# Reading a Nanobody Interface, One Replacement at a Time

The surface to keep in mind is a strip near the end of the target's chain. Leu118 and Ile120 give it a greasy centre, the backbone of Val119 and Asp121 lies open to strand-like pairing, and Tyr11 sits close by. Around this centre are acids: Glu8, Glu116 and Glu124. The target is a YegP family protein from Apibacter, and the sequence shown may be just one domain of it.

Target sequence: MKHSNNIEKFYFEIYKDEDDVSSSNDRFYFKLKDEDGNSYIRSRPHIHKTNCLKELKSVLRNSKNRERFIIEQPFDNTWRVYLKAGNGEKIANSPCFGTEKDAKNFIKDLKSLSLETLVIDKTE

The binder is a nanobody, a single antibody domain that makes most of its contacts through three loops, CDR1 to CDR3. Residues are numbered sequentially along each chain as shown, not by an antibody scheme.

Starting nanobody: QVQLQESGGGLVQAGGSLRLSCAASGRTDSIKYMGWFRQAPGTEREFVAAISRRGGSTYYADSVKGRFTISIDKAKNTVYLQMNSLKPEDTAVYYCAAFKTYIISRSHAYWGQGTQVTVSS

This is the structural model for those sequences.
């Protein structure tokens, strides 16, 4: 059974946190989405968009190395995937999965990421 | 270096349809994506839809999903936007855009001159 053809249409969005009422504290984020609008990876916050873009490129580089993915069980029956840079910094995290198998399958599906992965910049 | 010529705009009643076209000419060999943005009075130019020139993959703003369809004729370097179930909120100048990179943003776009779409109730 194929898990999803939607994995082949992953793309990134860059966005601002517009729920923050303080304009001086706007943060830039990226997230990985599929064609149906599901979100899979969310970045940490960045003050400057240029740093957000640098970290997005870091995700693309590190996603090719299976060792940079860490599967954790923070609670009970909850599994989460983190992606680390070479310096050990966590640069992205997944939503929660109900099983370790689903977390492992998610990592496998991310093989389609590359430098040709589309980025839609919603901050412009 | 890249020239974009839009056509197909006009006045249409709510619920109606229009088809926009954009022909690319000049140095088109490095174009990765083509697409459409729109700008209503008093707003910033916003993303509507994009299509990969090579693979035909399509991407849509949430506000137009299910109503608009982007397509491409690679032989003619022409992109189309089929707009169905039009609403007054779709009233805007529609701009064709071409991108030589995988980042879709206003700052990376080569722009056409725009075509007015007006949807009356």
């Amino acid at each position: 059974m194929k898990h999803s053809n939607n994995i082949e249409k992953f793309y990134f969005e860059i966005y601002k946190d517009e729920d923050d009422v303080s304009s001086s504290n706007d943060r830039f984020y990226f997230k990985l989405k599929d064609e149906d609008g599901n979100s899979y990876i969310r970045s940490r916050p960045h003050i400057h968009k240029t740093n957000c873009l640098k970290e997005l490129k870091s995700v693309l580089r590190n996603s090719k190395n299976r060792e940079r993915f860490i599967i954790e069980q923070p609670f009970d029956n909850t599994w989460r995937v983190y992606l680390k840079a070479g310096n050990g910094e966590k640069i992205a995290n997944s939503p929660c999965f109900g099983t370790e198998k689903d977390a492992k399958n998610f990592i496998k599906d991310l093989k389609s990421l590359s430098l040709e992965t589309l980025v839609i910049d919603k901050t412009e | 270096q890249v020239q974009l010529q839009e056509s197909g705009g006009g006045l249409v009643q709510a619920g109606g349809s229009l088809r926009l076209s954009c022909a690319a000419s000049g140095r088109t060999d490095s174009i990765k994506y083509m697409g459409w943005f729109r700008q209503a009075p008093g707003t910033e130019r916003e993303f509507v839809a994009a299509i990969s020139r090579r693979g035909g993959s399509t991407y849509y703003a949430d506000s137009v999903k299910g109503r608009f369809t982007i397509s491409i004729d690679k032989a003619k370097n022409t992109v189309y936007l089929q707009m169905n179930s039009l609403k007054p909120e779709d009233t805007a100048v529609y701009y064709c855009a071409a991108f030589k990179t995988y980042i879709i943003s206003r700052s990376h776009a080569y722009w056409g001159q725009g075509t007015q779409v007006t949807v009356s109730s």

In this first design, the CDR3 of the binder runs along the target strip. Its Tyr102 and Ile104 pair backbone to backbone with the target, while Ser105, Arg106 and Ser107 gather at Glu124. Tyr33 in CDR1 and Tyr59 in CDR2 lie against Leu118, and Phe47 in the framework covers Ile120.

Nothing here was tested at the bench: the structures and the effects on binding are all computed. Each variant is compared with the template, meaning the best design so far.

## Ile104→Tyr/Ser105→Leu

Q: Two neighbours in the binder's CDR3 change together. Would Ile104→Tyr/Ser105→Leu leave the binder binding the target any differently from the template?

A: Yes, far more weakly, by prediction, so the template stays. In the template, Ile104 packs against target Leu118 and pairs through its backbone with Val119 and Asp121, while Ser105 packs on Asp121 and hydrogen-bonds to Glu124. The model finds no placement of the variant that it trusts, so the new contacts can't be read. One likely factor is size, since both new side chains are bulkier than the old ones, but the pair doesn't show which matters more.

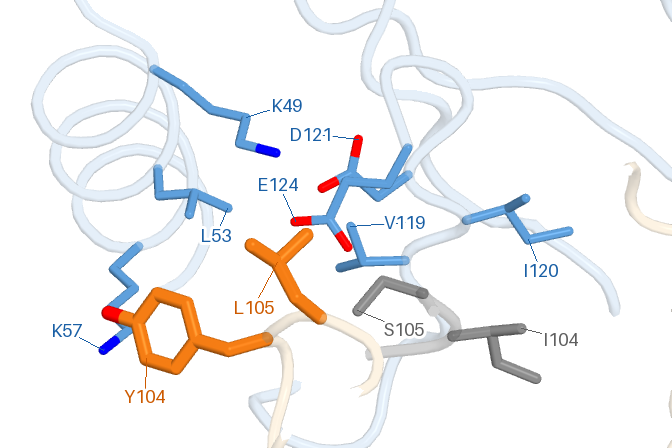
Ile104→Tyr and Ser105→Leu laid onto the earlier design's pose, near target Leu53, Lys57, Val119, Ile120, Asp121 and Glu124, with old side chains gray, new ones orange and the target's residues blue. Here and below, any dashes link polar atoms that lie close in one sampled model; some don't hold up in repeat predictions, and the text doesn't count them.

## Tyr102→Leu/Ile104→Leu

Q: Now leucine goes in at two CDR3 positions that pair with the target strand. Classify the effect of Tyr102→Leu/Ile104→Leu on interface affinity: enhancing, neutral or detrimental?

A: Detrimental, the model predicts, and the template is unchanged. Tyr102 starts out packed on target Glu116 and backbone-paired with Val119; Ile104 covers Leu118 and pairs with Val119 and Asp121. Again no reliable pose emerges. Leucine is greasy enough for Leu118, so loss of hydrophobic character can't be the problem at 104, and the contacts leave the cause open.

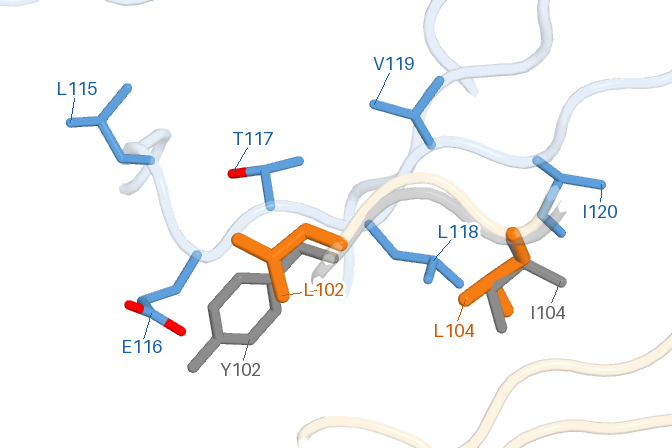
Tyr102→Leu and Ile104→Leu beside target Leu115, Glu116, Thr117, Leu118, Val119 and Ile120.

## Ile103→Leu/Ile104→Leu/Ser107→Val

Q: Three CDR3 residues change, two of them by a mere reshuffling of the same carbon atoms. Assess whether the Ile103→Leu/Ile104→Leu/Ser107→Val variant is likely to gain or lose affinity for the target.

A: Likely to lose affinity, so the template holds its place. Yet Leu103 now packs on target Val119, which Ile103 only grazes, and Leu104 keeps the backbone pairing and adds Ile120 to Leu118. The visible loss is at 107: serine hydrogen-bonds to Glu124 through both backbone and side chain, whereas valine merely packs there. Valine has no polar group to offer an acid, which may contribute, though the three replacements aren't separated. A new salt bridge between the binder's Asp62 and target Lys33 doesn't rescue the prediction.

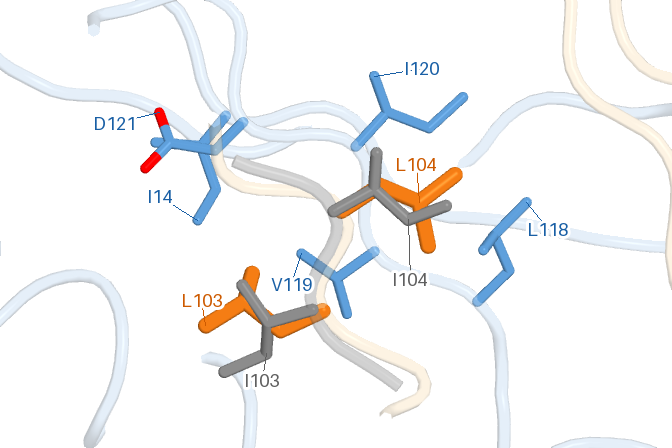
Ile103→Leu and Ile104→Leu near target Ile14, Leu118, Val119, Ile120 and Asp121.

## Tyr59→Leu/Tyr102→Phe/Ser107→Trp

Q: One CDR2 residue and two in CDR3 are replaced. Does the Tyr59→Leu/Tyr102→Phe/Ser107→Trp variant enhance binding of the binder to the target?

A: No, it is predicted to reduce binding, and by a large margin; the template remains. Before the change, Tyr59 packs on target Tyr11 and Leu118, Tyr102 on Glu116, and Ser107 hydrogen-bonds to Glu124. Afterwards the model can't settle on a dependable pose. Tryptophan is far larger than serine and may not fit beside Glu124, but with three edits at once that remains a guess.

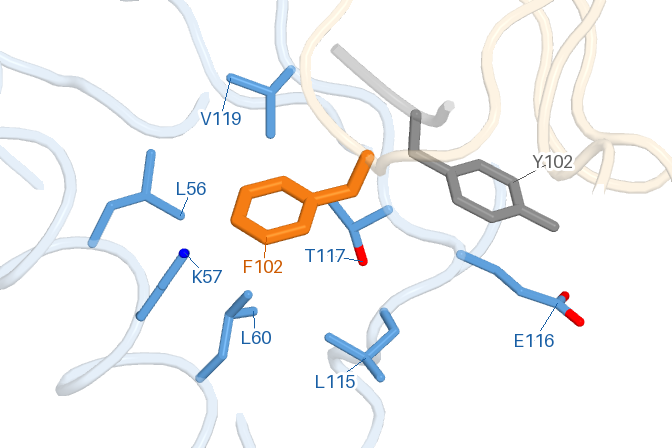
Tyr102→Phe near target Leu56, Lys57, Leu60, Leu115, Glu116, Thr117 and Val119.

## Ser107→Asp

Q: This time a single residue changes, at the end of CDR3 that meets target Glu124. True or false: Ser107→Asp would cost the binder some of its binding to the target.

A: True; binding is predicted to be lost, and the template carries on. Ser107 holds Glu124 with hydrogen bonds from its backbone and its side chain. Asp107 keeps no lasting contact with the target, and the neighbouring Ser105 of the binder loses its own hydrogen bond to Glu124. The probable reason is charge: aspartate and glutamate are both negative and repel each other.

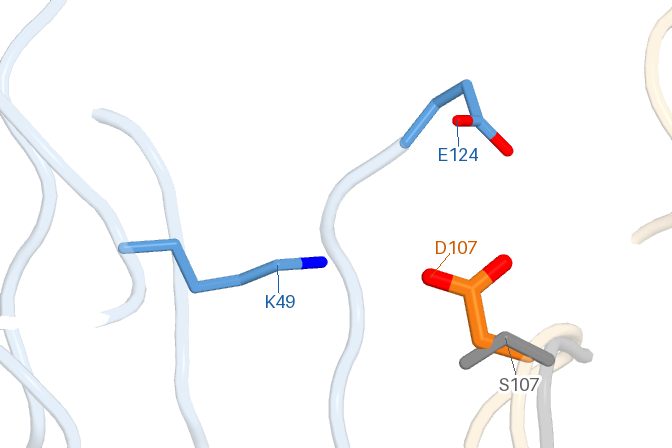
Ser107→Asp near target Lys49 and Glu124.

## Ser57→Gly/Tyr59→Ile/Tyr102→Ser

Q: Two CDR2 residues and one CDR3 residue all become smaller. Would Ser57→Gly/Tyr59→Ile/Tyr102→Ser leave the binder binding the target any differently from the template?

A: No, essentially no differently, according to the prediction, and the template is kept. Ile59 packs on the same target residues as the tyrosine, Tyr11 and Leu118. Ser102 keeps the pairing with Val119 and the packing on Glu116, and its side chain adds hydrogen bonds to the backbone of Leu115 and Thr117. Position 57 only skims the target either way. The binder's Lys32 gains a salt bridge with Glu116 while Ser105 loses its hydrogen bond to Glu124, so gains and losses may roughly cancel.

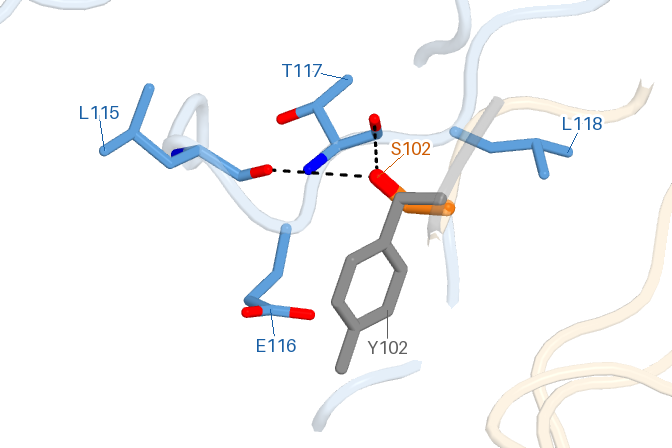
Tyr102→Ser near target Leu115, Glu116, Thr117 and Leu118.

## Ile104→Tyr/Arg106→His

Q: Tyrosine returns to position 104, now with a different CDR3 partner. Classify the effect of Ile104→Tyr/Arg106→His on interface affinity: enhancing, neutral or detrimental?

A: Detrimental, and strongly so, in the model's estimate; the template stands. Ile104 gives up its packing on target Leu118 and its known pairing with Val119 and Asp121, and Arg106 its backbone hydrogen bond to and packing on Glu124, for a pose too uncertain to interpret. Tyr104 has now appeared in two poorly predicted pairs, which makes its bulk a suspect without proving the case.

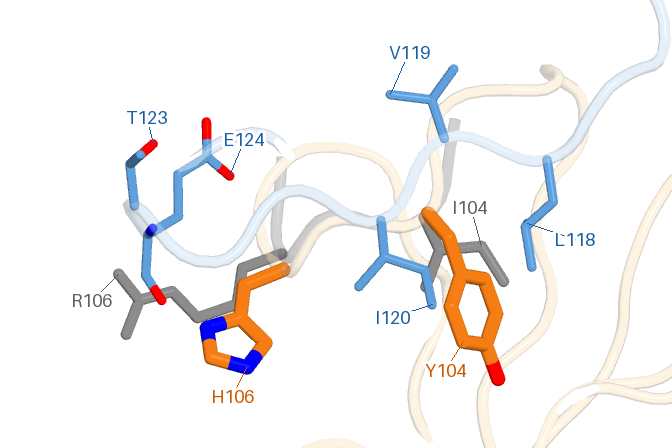
Ile104→Tyr and Arg106→His near target Leu118, Val119, Ile120, Thr123 and Glu124.

## Arg106→Ser

Q: The same arginine, packed on target Glu124, is now replaced alone. Assess whether the Arg106→Ser variant is likely to gain or lose affinity for the target.

A: Likely to gain affinity, so Ser106 is carried forward into a new template. Locally this looks like a loss, as Ser106 makes only slight contact with Glu124 and the backbone hydrogen bond goes. The gains are in CDR2, where Ser52 and Ser57, along with the backbone of Gly55, now hydrogen-bond to target Glu8. Those polar contacts with an acid may account for the predicted improvement, though the contacts don't show how a change in CDR3 brings them about.

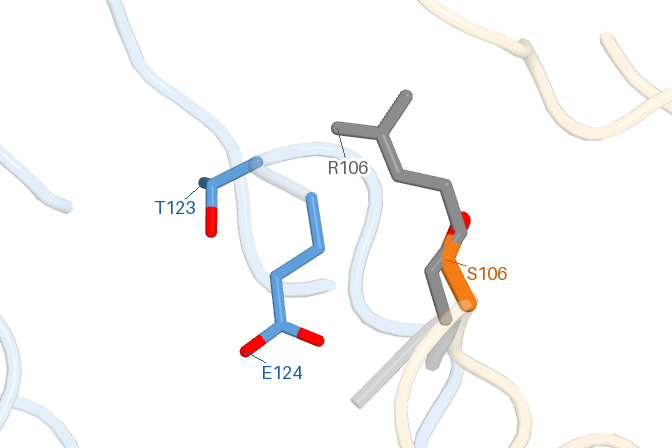
Arg106→Ser near target Thr123 and Glu124.

## Ser52→Arg/Tyr59→Met/Ser106→Pro

Q: Two CDR2 residues change along with the newly placed serine in CDR3. Does the Ser52→Arg/Tyr59→Met/Ser106→Pro variant enhance binding of the binder to the target?

A: Yes, it is predicted to enhance binding, and all three replacements join the template. Ser52 has a hydrogen bond to target Glu8; Arg52 makes a salt bridge there and also hydrogen-bonds to the backbone of Glu116. A positive side chain suits this acidic patch, a plausible part of the predicted gain. Met59 still packs on Tyr11 and Leu118 but gives up Ile120, and Pro106 packs on Glu124. The whole pose shifts as well, bringing Thr58 into backbone pairing with Asn6, so no single edit earns the credit.

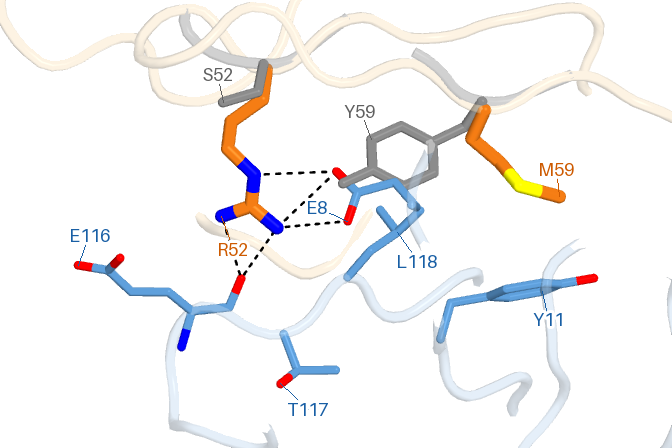
Ser52→Arg and Tyr59→Met near target Glu8, Tyr11, Glu116, Thr117 and Leu118, with the old binder laid onto the new pose.

## Ser57→Asp

Q: In CDR2, a serine that hydrogen-bonds to target Glu8 is replaced on its own. True or false: Ser57→Asp would cost the binder some of its binding to the target.

A: True, and the predicted loss is large; the template keeps Ser57. Asp57 sets a negative charge close to Glu8, which is negative too, and repulsion is the likely cause. The disturbance reaches its neighbours: Arg52 of the binder drops its salt bridge with Glu8 and forms one with Glu116 instead, and Tyr33 loses its hydrogen bond to Glu8.

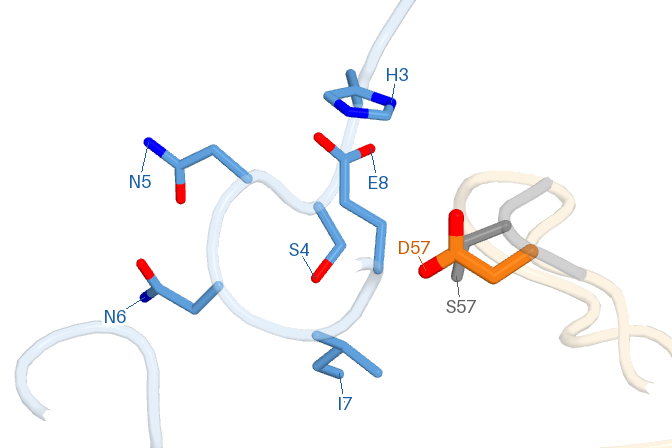
Ser57→Asp near target His3, Ser4, Asn5, Asn6, Ile7 and Glu8.

## Tyr33→Thr/Arg52→Lys

Q: A CDR1 tyrosine shrinks, and one positive CDR2 residue takes the place of another. Would Tyr33→Thr/Arg52→Lys leave the binder binding the target any differently from the template?

A: Yes, more strongly, the model expects, so Thr33 and Lys52 are carried forward. Tyr33 hydrogen-bonds to target Glu8 and packs on Leu118, while Thr33 scarcely reaches Leu118. Lys52 keeps the salt bridge with Glu8 and the hydrogen bond to the backbone of Glu116, and adds packing on Leu118. Retaining the positive charge probably helps, but the two edits are not told apart. The binder's Tyr102 also moves onto Leu118 as Ile104 leaves it.

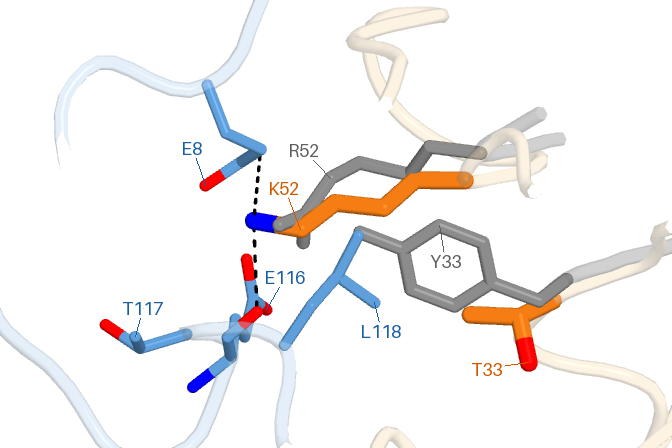
Tyr33→Thr and Arg52→Lys near target Glu8, Glu116, Thr117 and Leu118.

## Arg54→Asn/Met59→Leu/Ser107→Lys

Q: Two CDR2 residues and one at the end of CDR3 change. Classify the effect of Arg54→Asn/Met59→Leu/Ser107→Lys on interface affinity: enhancing, neutral or detrimental?

A: Neutral, as predicted, and the template is retained. Arg54 has a salt bridge with target Glu116 that Asn54 can't replace. Leu59 packs on Tyr11, Leu118 and Ile120 just as methionine does, which fits their similar greasy character. Lys107 keeps the backbone hydrogen bond to Glu124 and packs on it, without the serine's side-chain hydrogen bond.

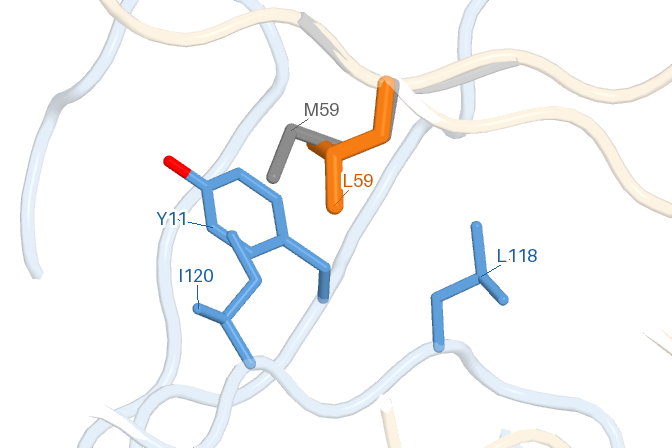
Met59→Leu near target Tyr11, Leu118 and Ile120.

## Lys52→Asn/Arg54→Ser/Ser107→Lys

Q: Here both positive CDR2 residues become neutral, again with lysine at 107. Assess whether the Lys52→Asn/Arg54→Ser/Ser107→Lys variant is likely to gain or lose affinity for the target.

A: Likely to lose a great deal of affinity, so the template is untouched. Asn52 keeps the hydrogen bond to the backbone of target Glu116 but loses the salt bridge with Glu8, and Ser54 has only a hydrogen bond where Arg54 has a salt bridge with Glu116. Giving up both positive charges facing acids is a reasonable explanation. The pose also shifts, breaking the backbone pairing of Thr58 with Asn6 and Glu8, so the share of each edit is unknown.

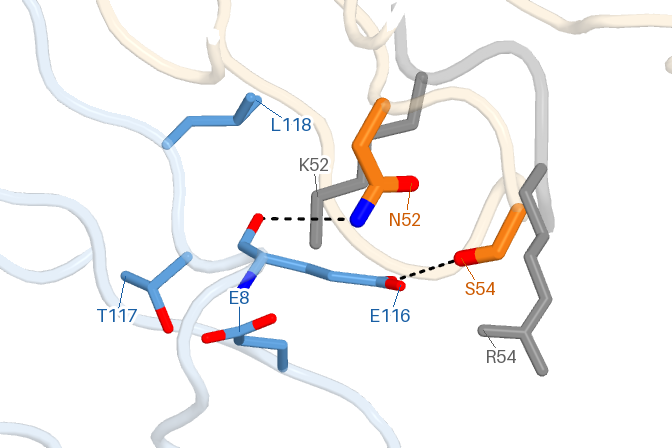
Lys52→Asn and Arg54→Ser near target Glu8, Glu116, Thr117 and Leu118.

## Tyr102→His/Pro106→Arg

Q: Two CDR3 residues change, one of them back to the arginine of the starting design. Does the Tyr102→His/Pro106→Arg variant enhance binding of the binder to the target?

A: No, it is predicted to reduce binding, and the template remains as it is. The contacts give little warning. His102 keeps the packing on target Glu116 and Leu118 and the pairing with Val119, and Arg106 adds hydrogen bonds at Glu124 to the packing that proline already has. More contacts need not mean a better prediction, and the cause stays unexplained.

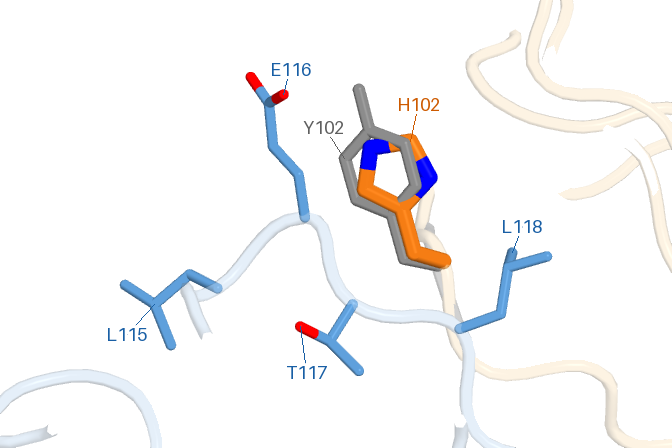
Tyr102→His near target Leu115, Glu116, Thr117 and Leu118.

## Lys52→Ser/Tyr102→His/Pro106→Arg

Q: The same CDR3 pair returns, joined by a replacement in CDR2. True or false: Lys52→Ser/Tyr102→His/Pro106→Arg would cost the binder some of its binding to the target.

A: True; binding is predicted to be lost, and the template goes on unchanged. Ser52 hydrogen-bonds to and packs on target Glu116, but the salt bridge from Lys52 to Glu8 is gone, as expected when a charged side chain becomes neutral. Arg106 gains a salt bridge with Glu124, yet the pose shifts and Ser57 lets go of Glu8. Since the CDR3 pair is already predicted to weaken binding without Ser52, the loss can't be pinned on position 52.

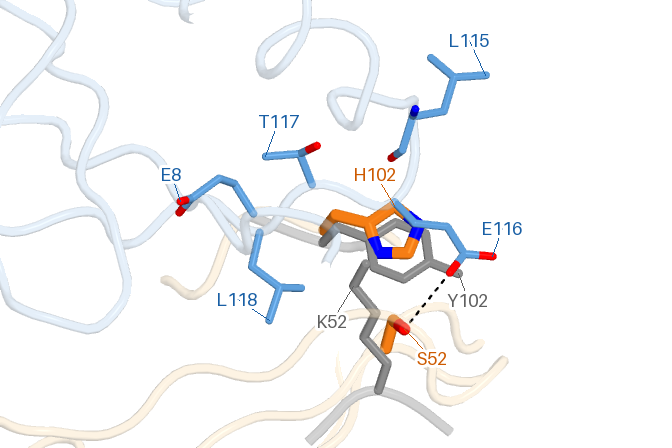
Lys52→Ser and Tyr102→His near target Glu8, Leu115, Glu116, Thr117 and Leu118.

## Tyr102→Met/Ile103→Phe/Ile104→Val

Q: Three consecutive CDR3 residues are exchanged for other largely hydrophobic ones. Would Tyr102→Met/Ile103→Phe/Ile104→Val leave the binder binding the target any differently from the template?

A: Yes, more weakly, by prediction, so the template stands. Met102 and Val104 reproduce the contacts of the residues they replace, including the backbone pairing with target Val119 and Asp121. Phe103 even extends its packing from Val119 to Leu53 and Asp121. The one visible loss is elsewhere, in the salt bridge between the binder's Arg54 and Glu116, and that alone doesn't clearly explain the result.

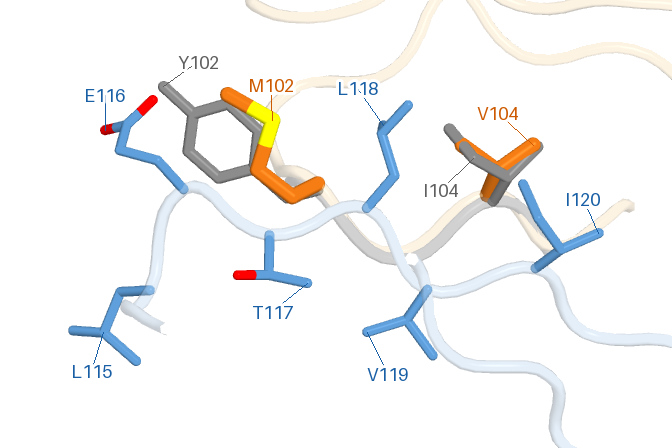
Tyr102→Met and Ile104→Val near target Leu115, Glu116, Thr117, Leu118, Val119 and Ile120.

## The best design

The best design is the template left standing after this last variant. It differs from the start by Tyr33→Thr, Ser52→Lys, Tyr59→Met and Arg106→Pro, and it is predicted to bind far more strongly than the starting nanobody.

Final nanobody: QVQLQESGGGLVQAGGSLRLSCAASGRTDSIKTMGWFRQAPGTEREFVAAIKRRGGSTMYADSVKGRFTISIDKAKNTVYLQMNSLKPEDTAVYYCAAFKTYIISPSHAYWGQGTQVTVSS

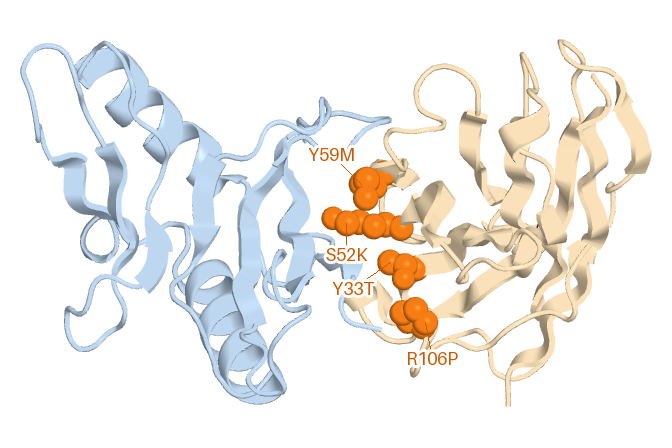
The whole final complex, with the target pale blue, the binder pale orange and the side chains that differ from the start shown as orange spheres.

## What this target wants from a binder

The predictions favor a CDR3 that pairs along the target's Val119 and Asp121 through the backbone of Tyr102 and Ile104. Isoleucine is the safest choice at 104: tyrosine, leucine and valine all appear in variants predicted to be weaker, though always with partners. Tyr102 is also worth keeping, although serine passes without predicted loss in one combination.

In CDR2, the predictions favor a positive side chain at 52, facing Glu8 and the backbone of Glu116. Arg54 adds a salt bridge with Glu116, but the model tolerates losing it when Lys52 stays. Position 59 wants a greasy side chain against Tyr11 and Leu118; methionine serves, and isoleucine and leucine each appear in a neutral combination. Thr58 contributes backbone pairing with Asn6 and Glu8.

Near the acids, small and polar works well in the model. Ser57 suits Glu8 and Ser107 suits Glu124, and aspartate, tested alone at each, is predicted to weaken binding, severely at 57. At 106, replacing arginine with serine is predicted to help by itself, and proline sits in the best design. What to avoid, then, is negative charge beside Glu8 or Glu124, bulk at 104, and the assumption that every added contact strengthens predicted binding.